# Mutating a minibinder against an archaeal DUF1802 protein

The surface this binder covers is a stretch of β-sheet rich in arginines, bordered by loops and by a helical patch of leucine and tyrosine side chains. It belongs to an archaeal protein of the DUF1802 family. The binder, a 75-residue minibinder, meets it with two helices and the long loop between them.

Target sequence: MKNEALLPIWIEAANAVKKIAVNAVIIRDEPGDLRLKNQRGRPFCQVRIQRSHVGVYFLPIYYHPHLLLPEIKPALHGKTTLRFNQKNKSLVEFIAPQVNKILTVMDLY

Starting binder: SERRRLRDRLIDRFVQMLMDAPPGVGAGDEEFDDDDYEEMIFDLDEDELRALSKASDAAALIRLLREIVRAKRRQ

Modelled complex:
């Protein structure tokens, strides 16, 4: 695990994802490394500690970018990744509603 | 476009490779995080995307992607 100081942010983010995506298939769930697939075996979500942030990756957003909530958009890096650190950790509260939106397309790809 | 099609396939493959990677293994290193891959891939031309499409595994893909990006940055 690269940066253990990020672990509290990672825990909150990973728990928010798991709380909503109850039907997702957990491939790995270790401190700093959560990986989920959909029921069709396609990548769904990853929550991973990086050098200076927690990354939350949603492959469904690549194909359905309109599902990205305006409230969480300040955390966006690239097309599919949300980045969280000490400066923006308050945005983690929007992860659960973001996952709830993505469930509408969970098995479409 | 062919460039877009190659890019979509590469993104999908890269995410799948990260999903399947062993613990502690990812795309990142001291210079890159795992989630920098989209920016790297969006900057590639069609010939570079074709070269990456031939990489046989995750390690080869990541190594080649980093080499291409580093070469572009030295210009």
């Amino acid at each position: 695990m690269k940066n253990e100081a990020l672990l509290p942010i990672w825990i909150e983010a990973a728990n928010a994802v798991k709380k909503i995506a109850v039907n997702a298939v957990i491939i790995r769930d270790e401190p700093g490394d959560l990986r989920l697939k959909n029921q069709r075996g396609r990548p769904f979500c990853q929550v991973r500690i990086q050098r200076s942030h927690v990354g939350v990756y949603f492959l469904p957003i690549y194909y359905h970018p309109h599902l990205l909530l305006p409230e969480i958009k300040p955390a966006l890096h690239g097309k599919t990744t949300l980045r969280f650190n000490q400066k923006n950790k308050s945005l983690v509260e929007f992860i659960a509603p973001q996952v709830n939106k993505i469930l509408t397309v969970m098995d479409l790809y | 476009s062919e460039r877009r099609r190659l890019r979509d396939r590469l993104i999908d493959r890269f995410v799948q490779m990260l999903m399947d990677a062993p613990p502690g293994v990812g795309a990142g290193d001291e210079e890159f995080d795992d989630d920098d891959y989209e920016e790297m891939i969006f900057d590639l031309d069609e010939d570079e995307l074709r070269a990456l499409s031939k990489a046989s595994d995750a390690a080869a893909l990541i190594r080649l992607l980093r080499e291409i990006v580093r070469a572009k940055r030295r210009q």

All structures and binding outcomes here are computer predictions, with no measurement behind them. Each variant is made from the template, meaning the best design so far, and compared with it.

## Variant 1: Q16→V

Q16, on the binder's first helix, rests against target P43. Looking at Q16→V, the predicted binding verdict is neutral, and the template stays. Valine touches the same proline, so the contact apparently does not need an amide.

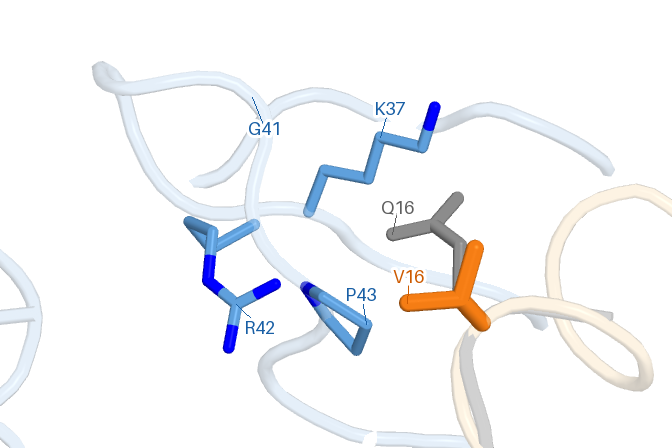
Q16→V beside target K37, G41, R42 and P43, with the old side chain gray, the new one orange and target residues blue. Throughout, dashed lines are the polar contacts of just the one model drawn; a bond that most other predictions lack is treated as absent in the text.

## Variant 2: L18→F

L18, near the end of helix 1, makes backbone hydrogen bonds with target R35 and R48. The prediction flags L18→F as a possible no-op for affinity, so leucine stays. The phenylalanine only grazes target R35, Q46 and R48, and seems to find no pocket for its ring.

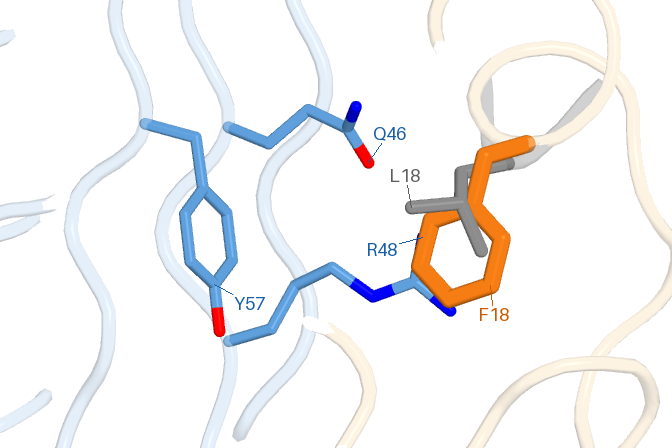
L18→F with target Q46, R48 and Y57.

## Variant 3: P23→D

P23 sits in the binder's loop, against target R28. Once P23→D is introduced, the binder is predicted to be neither tighter nor weaker, and proline stays. The aspartate finds no lasting partner. Binder P22 gains a backbone hydrogen bond to target R28 while binder V25 loses its own to target R48, perhaps an even trade.

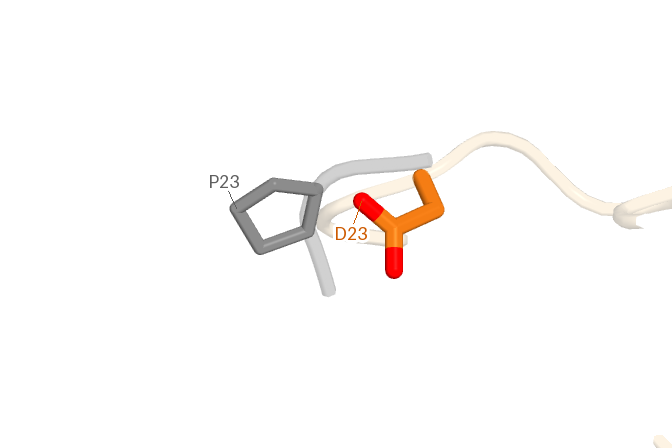
P23→D, with the old binder overlaid on the new pose and no target residue near enough to draw.

## Variant 4: Q16→S

This mutation shortens the helix 1 glutamine that leans on target P43. The way I read the prediction, Q16→S is a non-event for binding, and the template is unchanged. Serine merely brushes target R42 and P43. Taken with the valine result, this suggests the side chain contributes little.

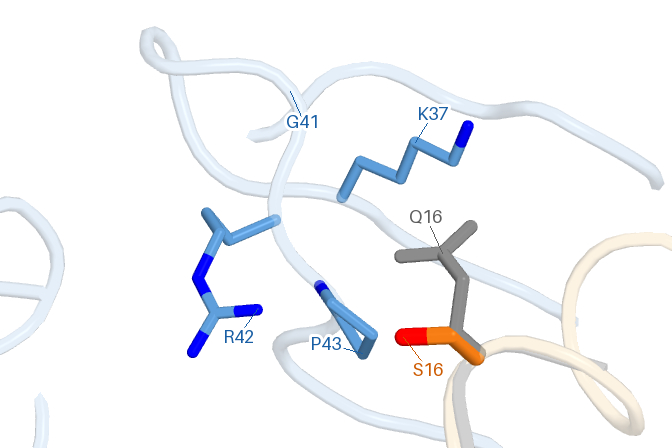
Q16→S with target K37, G41, R42 and P43.

## Variant 5: D33→W

Binder D33, at the end of the loop, nestles against target Q50, R51 and H53. It both hydrogen-bonds to that arginine's backbone and pairs with its charge. The computed outcome of D33→W is a strongly destabilized complex, so aspartate stays.

The binder can no longer be placed reliably, so I would not interpret the tryptophan's contacts. Presumably a bulky, uncharged ring cannot stand in for a small carboxylate in this polar niche.

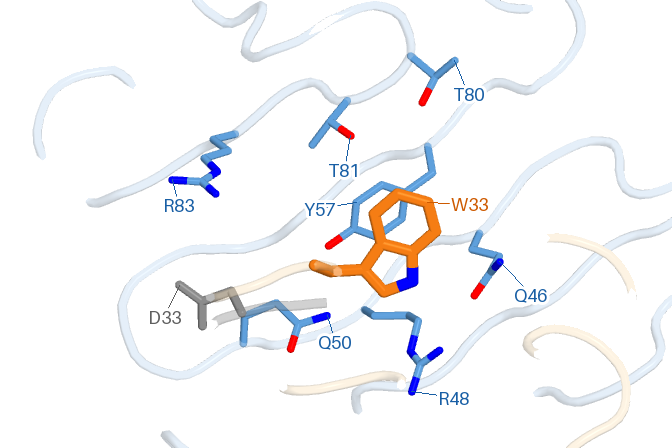
D33→W with target Q46, R48, Q50, Y57, T80, T81 and R83.

## Variant 6: I11→F

I11, midway along helix 1, lies against target Y62. With I11→F in place, the binder is predicted to outbind the template, and it becomes the new template. Phenylalanine keeps the tyrosine contact and also reaches target L59 and T80. The larger ring probably fills this partly hydrophobic corner better than isoleucine does.

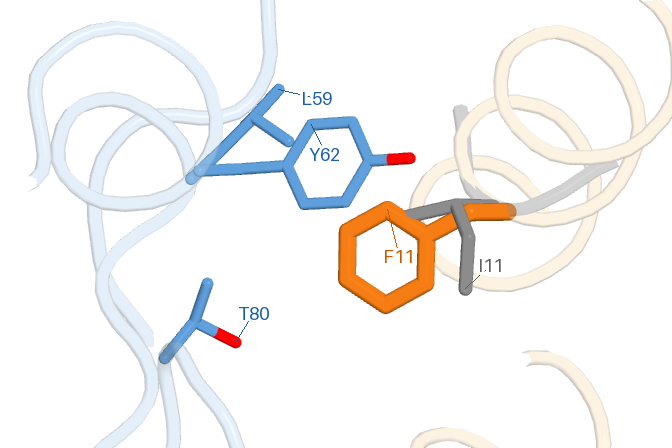
I11→F with target L59, Y62 and T80.

## Variant 7: D20→G/F42→L

D20 ends helix 1 and forms a salt bridge with target K37, while F42, on helix 2, touches target Y62 and K79. For D20→G/F42→L, the computed binding verdict is favorable, and both mutations join F11 in the template.

G20 gives up the salt bridge and only skims target R35. L42 keeps the old partners and adds target T80. Elsewhere, binder R7 gains a hydrogen bond to target Y62, and binder D8 and E39 settle against target Y63 and G78, respectively. Binder V15 leaves target L59, and binder E38 loses its hydrogen bonds to the target backbone at K79 and T80. Leucine may fit better beside F11, or glycine may ease the turn out of the helix, but the effects cannot be separated.

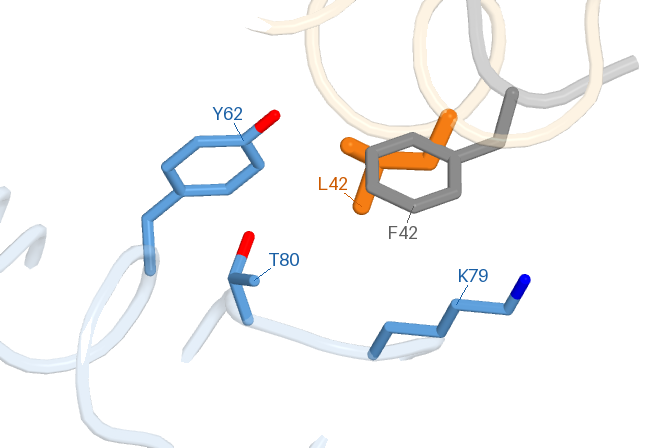
F42→L with target Y62, K79 and T80.

## Variant 8: D34→Q

D34 opens helix 2 and lies against target Q50, bonding to it through both backbone and side chain. The prediction flags D34→Q as an affinity gain, and the mutation is carried forward.

Glutamine keeps the backbone bond, hydrogen-bonds to target Q46 and rests on target Y57. Binder M19 now touches target I27, and binder P23 and G26 gain backbone bonds to target R48 and Q50, respectively. In exchange, binder L18 loses its bond to target R48, and binder E39 lets go of target H77 and T81. The longer, neutral side chain likely helps by reaching partners farther across the sheet.

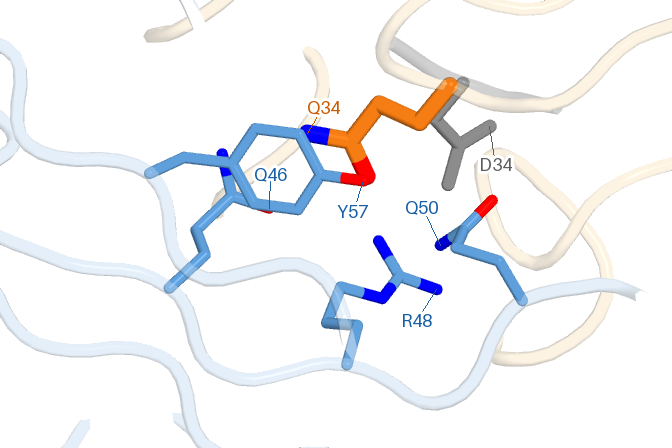
D34→Q with target Q46, R48, Q50 and Y57.

## Variant 9: E31→Y

E31, in the binder's loop, holds target R51 through a backbone hydrogen bond. Once E31→Y is introduced, modelled binding is neither tighter nor weaker, so glutamate stays. Tyrosine makes the same bond, as one might expect of a main-chain contact. Neighboring E30 loses its backbone bond to that arginine at no evident cost.

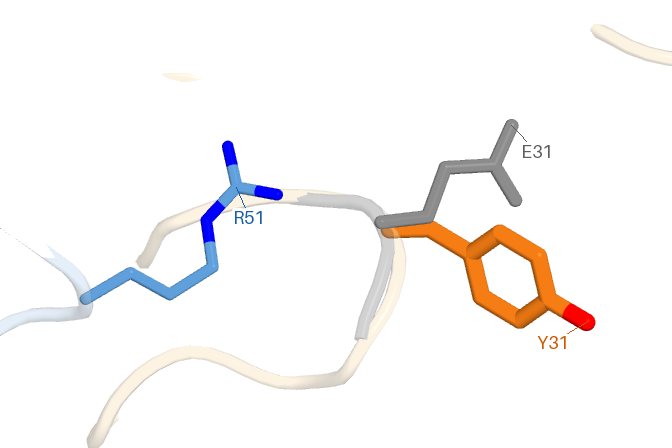
E31→Y with target R51.

## Variant 10: G26→Y

G26 lies mid-loop, its backbone bonded to target Q50. As I see it, G26→Y is a large predicted loss for binding, and glycine stays.

Tyrosine makes no persistent contact with the target. Binder P23 and V25 also lose their backbone bonds to target R48, and binder M19 slips off target I27. I suspect the loop needs glycine's small size or conformational freedom to lie along the sheet.

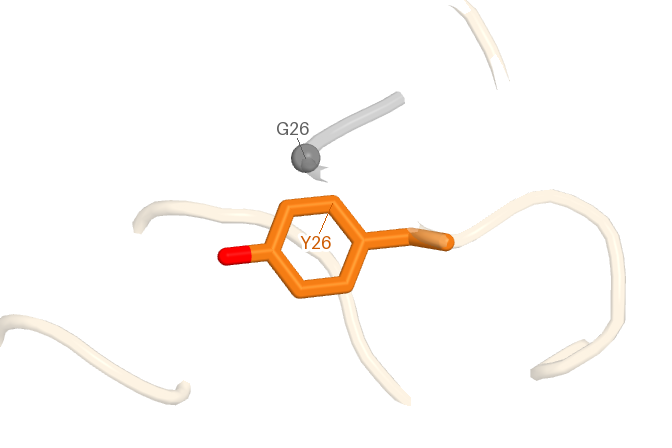
G26→Y, with the old binder superposed on the new pose and no target residue close enough to show.

## Variant 11: D29→Q

D29, also in the loop, makes only glancing contact with target K2 and R51. In the prediction, D29→Q leaves the complex about as stable as before, and the template stands. Glutamine still only brushes the arginine. Binder Q34 and E38 gain hydrogen bonds to target R48 and T80, respectively, while binder G26 loses its bond to target Q50. That bond alone is therefore unlikely to explain the glycine's importance.

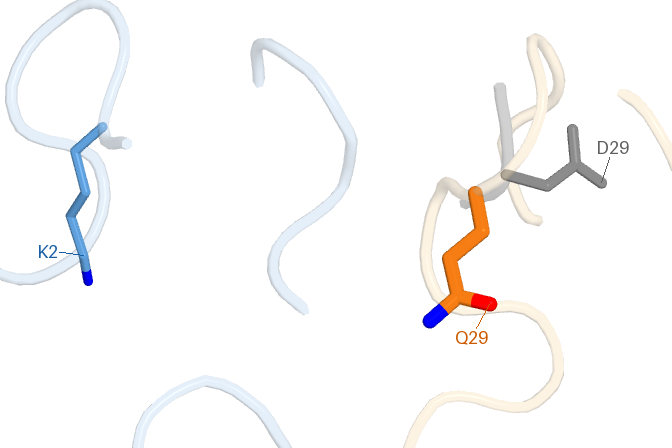
D29→Q with target K2.

## Variant 12: D35→F

D35, early in helix 2, hydrogen-bonds to target H53 and Y57, sits against target Y57 and T81, and forms a salt bridge with target R83. With D35→F in place, the binder is expected to underperform the template by a wide margin, so aspartate stays.

The ring does find contacts, on target R48, G55, Y57 and T81, but the polar network is gone. Binder D8, M19 and G26 also lose contacts farther away. Added packing seems a poor substitute for a well-placed carboxylate here.

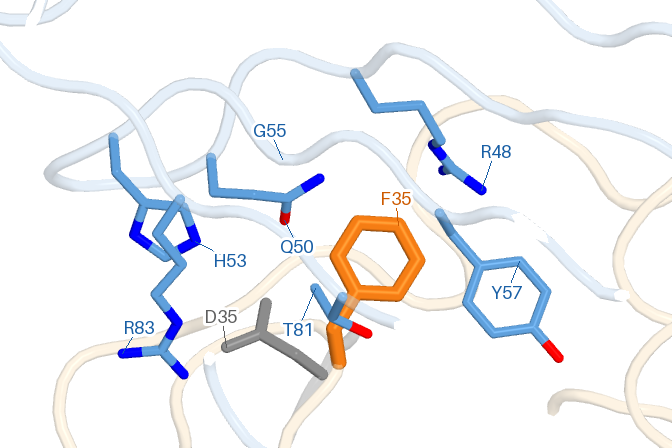
D35→F with target R48, Q50, H53, G55, Y57, T81 and R83.

## Variant 13: R7→Q

R7, on helix 1, hydrogen-bonds to target Y62. Looking at R7→Q, the modelled binding verdict is neutral, and arginine stays. Glutamine preserves the bond, and binder Q34 picks up a hydrogen bond to target R48. A long polar side chain appears sufficient, with or without the charge.

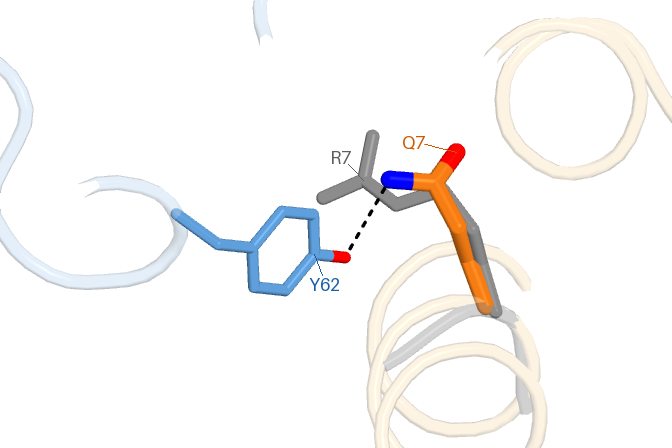
R7→Q with target Y62.

## Variant 14: D29→E

This mutation lengthens the loop aspartate that skims target K2 and R51. The computed flag on D29→E is a possible no-op for affinity, so it is not kept. Glutamate hardly reaches the arginine. Binder Q34 and E38 gain the same bonds as with D29→Q, while binder P23 and G26 lose backbone bonds and binder D36 loses its salt bridge to target R83. Position 29 looks peripheral.

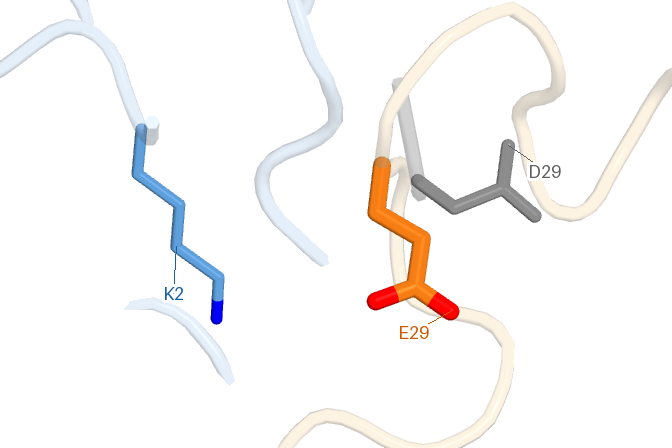
D29→E with target K2.

## Variant 15: D8→V/M19→V

Both positions are on helix 1. D8 touches target Y62 and Y63 and hydrogen-bonds to the former. M19 spreads across target I27, R35, L36, K37, P43 and Q46, with a backbone bond to the arginine. Once D8→V/M19→V is introduced, predicted binding becomes much weaker, and neither mutation is kept.

V8 touches only target Y62, and both it and binder R7 now lack a hydrogen bond to that tyrosine. V19 keeps the backbone bond but no longer lies against target R35 or L36. Binder G26 and G28 also release target Q50. The cause could be lost polarity at position 8, shorter reach at position 19, or both.

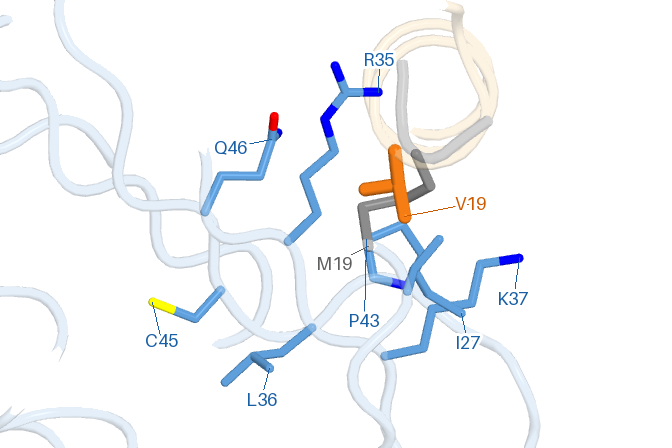
M19→V with target I27, R35, L36, K37, P43, C45 and Q46.

## Variant 16: G28→E/Q34→E

G28, in the loop, makes backbone bonds with target K2 and Q50. Q34, on helix 2, bonds to target Q46 and Q50 and rests on target Y57. To my eye, G28→E/Q34→E is a heavy loss for predicted binding, and the template stays.

E28 has no stable partner. E34 forms a salt bridge with target R48 and a hydrogen bond to Q50, but leaves Q46 and Y57. Binder P23, V25 and G26 all lose their backbone bonds to the target. Removing the glycine may distort the loop, or the new carboxylate may draw target R48 away from it. Neither mutation is tested alone.

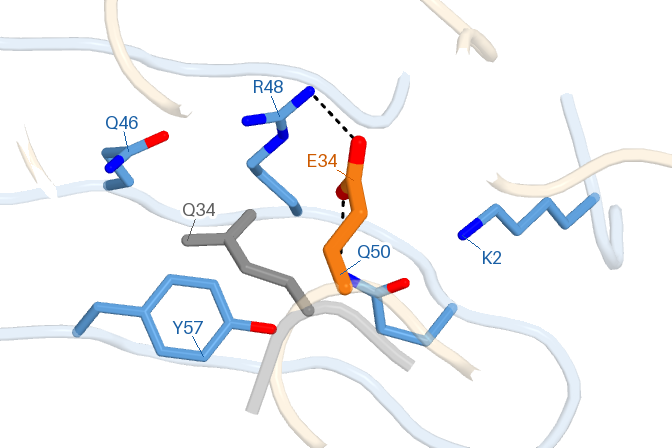
Q34→E with target K2, Q46, R48, Q50 and Y57.

## Variant 17: D33→Q/E39→D

Binder D33 pairs with target R51, beside Q50 and H53. E39, on helix 2, touches target G78 and hydrogen-bonds to the backbone of target K79 and T80, as well as to the threonine's side chain. The predicted outcome of D33→Q/E39→D is a greatly destabilized complex, and both mutations are dropped.

Q33 still bonds to the backbone of target R51, but loses the salt bridge and the histidine contact. The shorter D39 trades its old partners for a hydrogen bond to target H77. A need for negative charge at position 33 would also fit the tryptophan result, though position 39 could equally be responsible here.

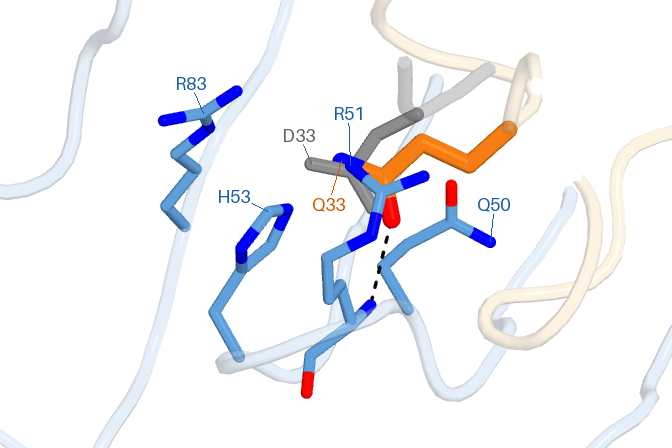
D33→Q with target Q50, R51, H53 and R83.

## The resulting design: I11→F/D20→G/D34→Q/F42→L

The best design is variant 8. It is predicted to bind far better than the start, and its interface is modelled with confidence.

Final binder: SERRRLRDRLFDRFVQMLMGAPPGVGAGDEEFDQDDYEEMILDLDEDELRALSKASDAAALIRLLREIVRAKRRQ

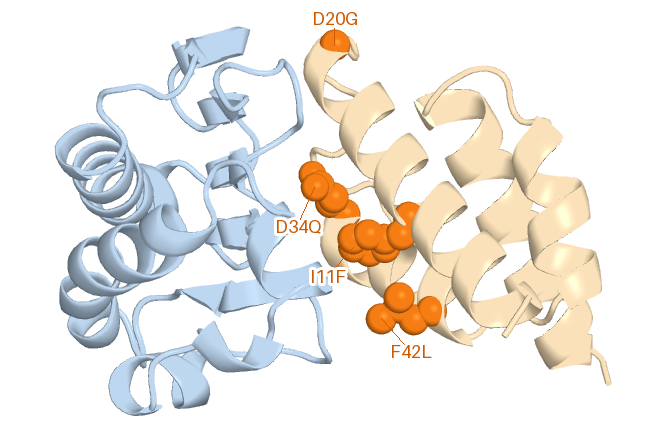
The whole final complex, with the target pale blue, the binder pale orange and side chains that differ from the start as orange spheres.

## What this target wants from a binder

Around target L59, Y62 and T80, the predictions favor hydrophobic packing, most clearly from phenylalanine at binder position 11. Leucine at 42 is favored in combination with glycine at 20. Binder D8 and M19 are best kept, since replacing both with valine is costly.

Across the basic sheet, they favor precisely placed polar groups: aspartate at binder position 33 for target R51, glutamine at 34 for target Q46 and Y57, and aspartate at 35 for target H53, Y57 and R83. Glutamate at 39 reaches the target backbone at K79 and T80, though its contribution is not isolated. The binder's loop holds on mainly through its backbone, with glycine favored at 26 and possibly at 28.

The predictions argue against aromatic side chains at binder positions 26, 33 and 35, and offer no support for adding acids simply because the target is basic. Positions 7, 16, 18, 23, 29 and 31 tolerate the mutations tried, with no predicted gain in binding.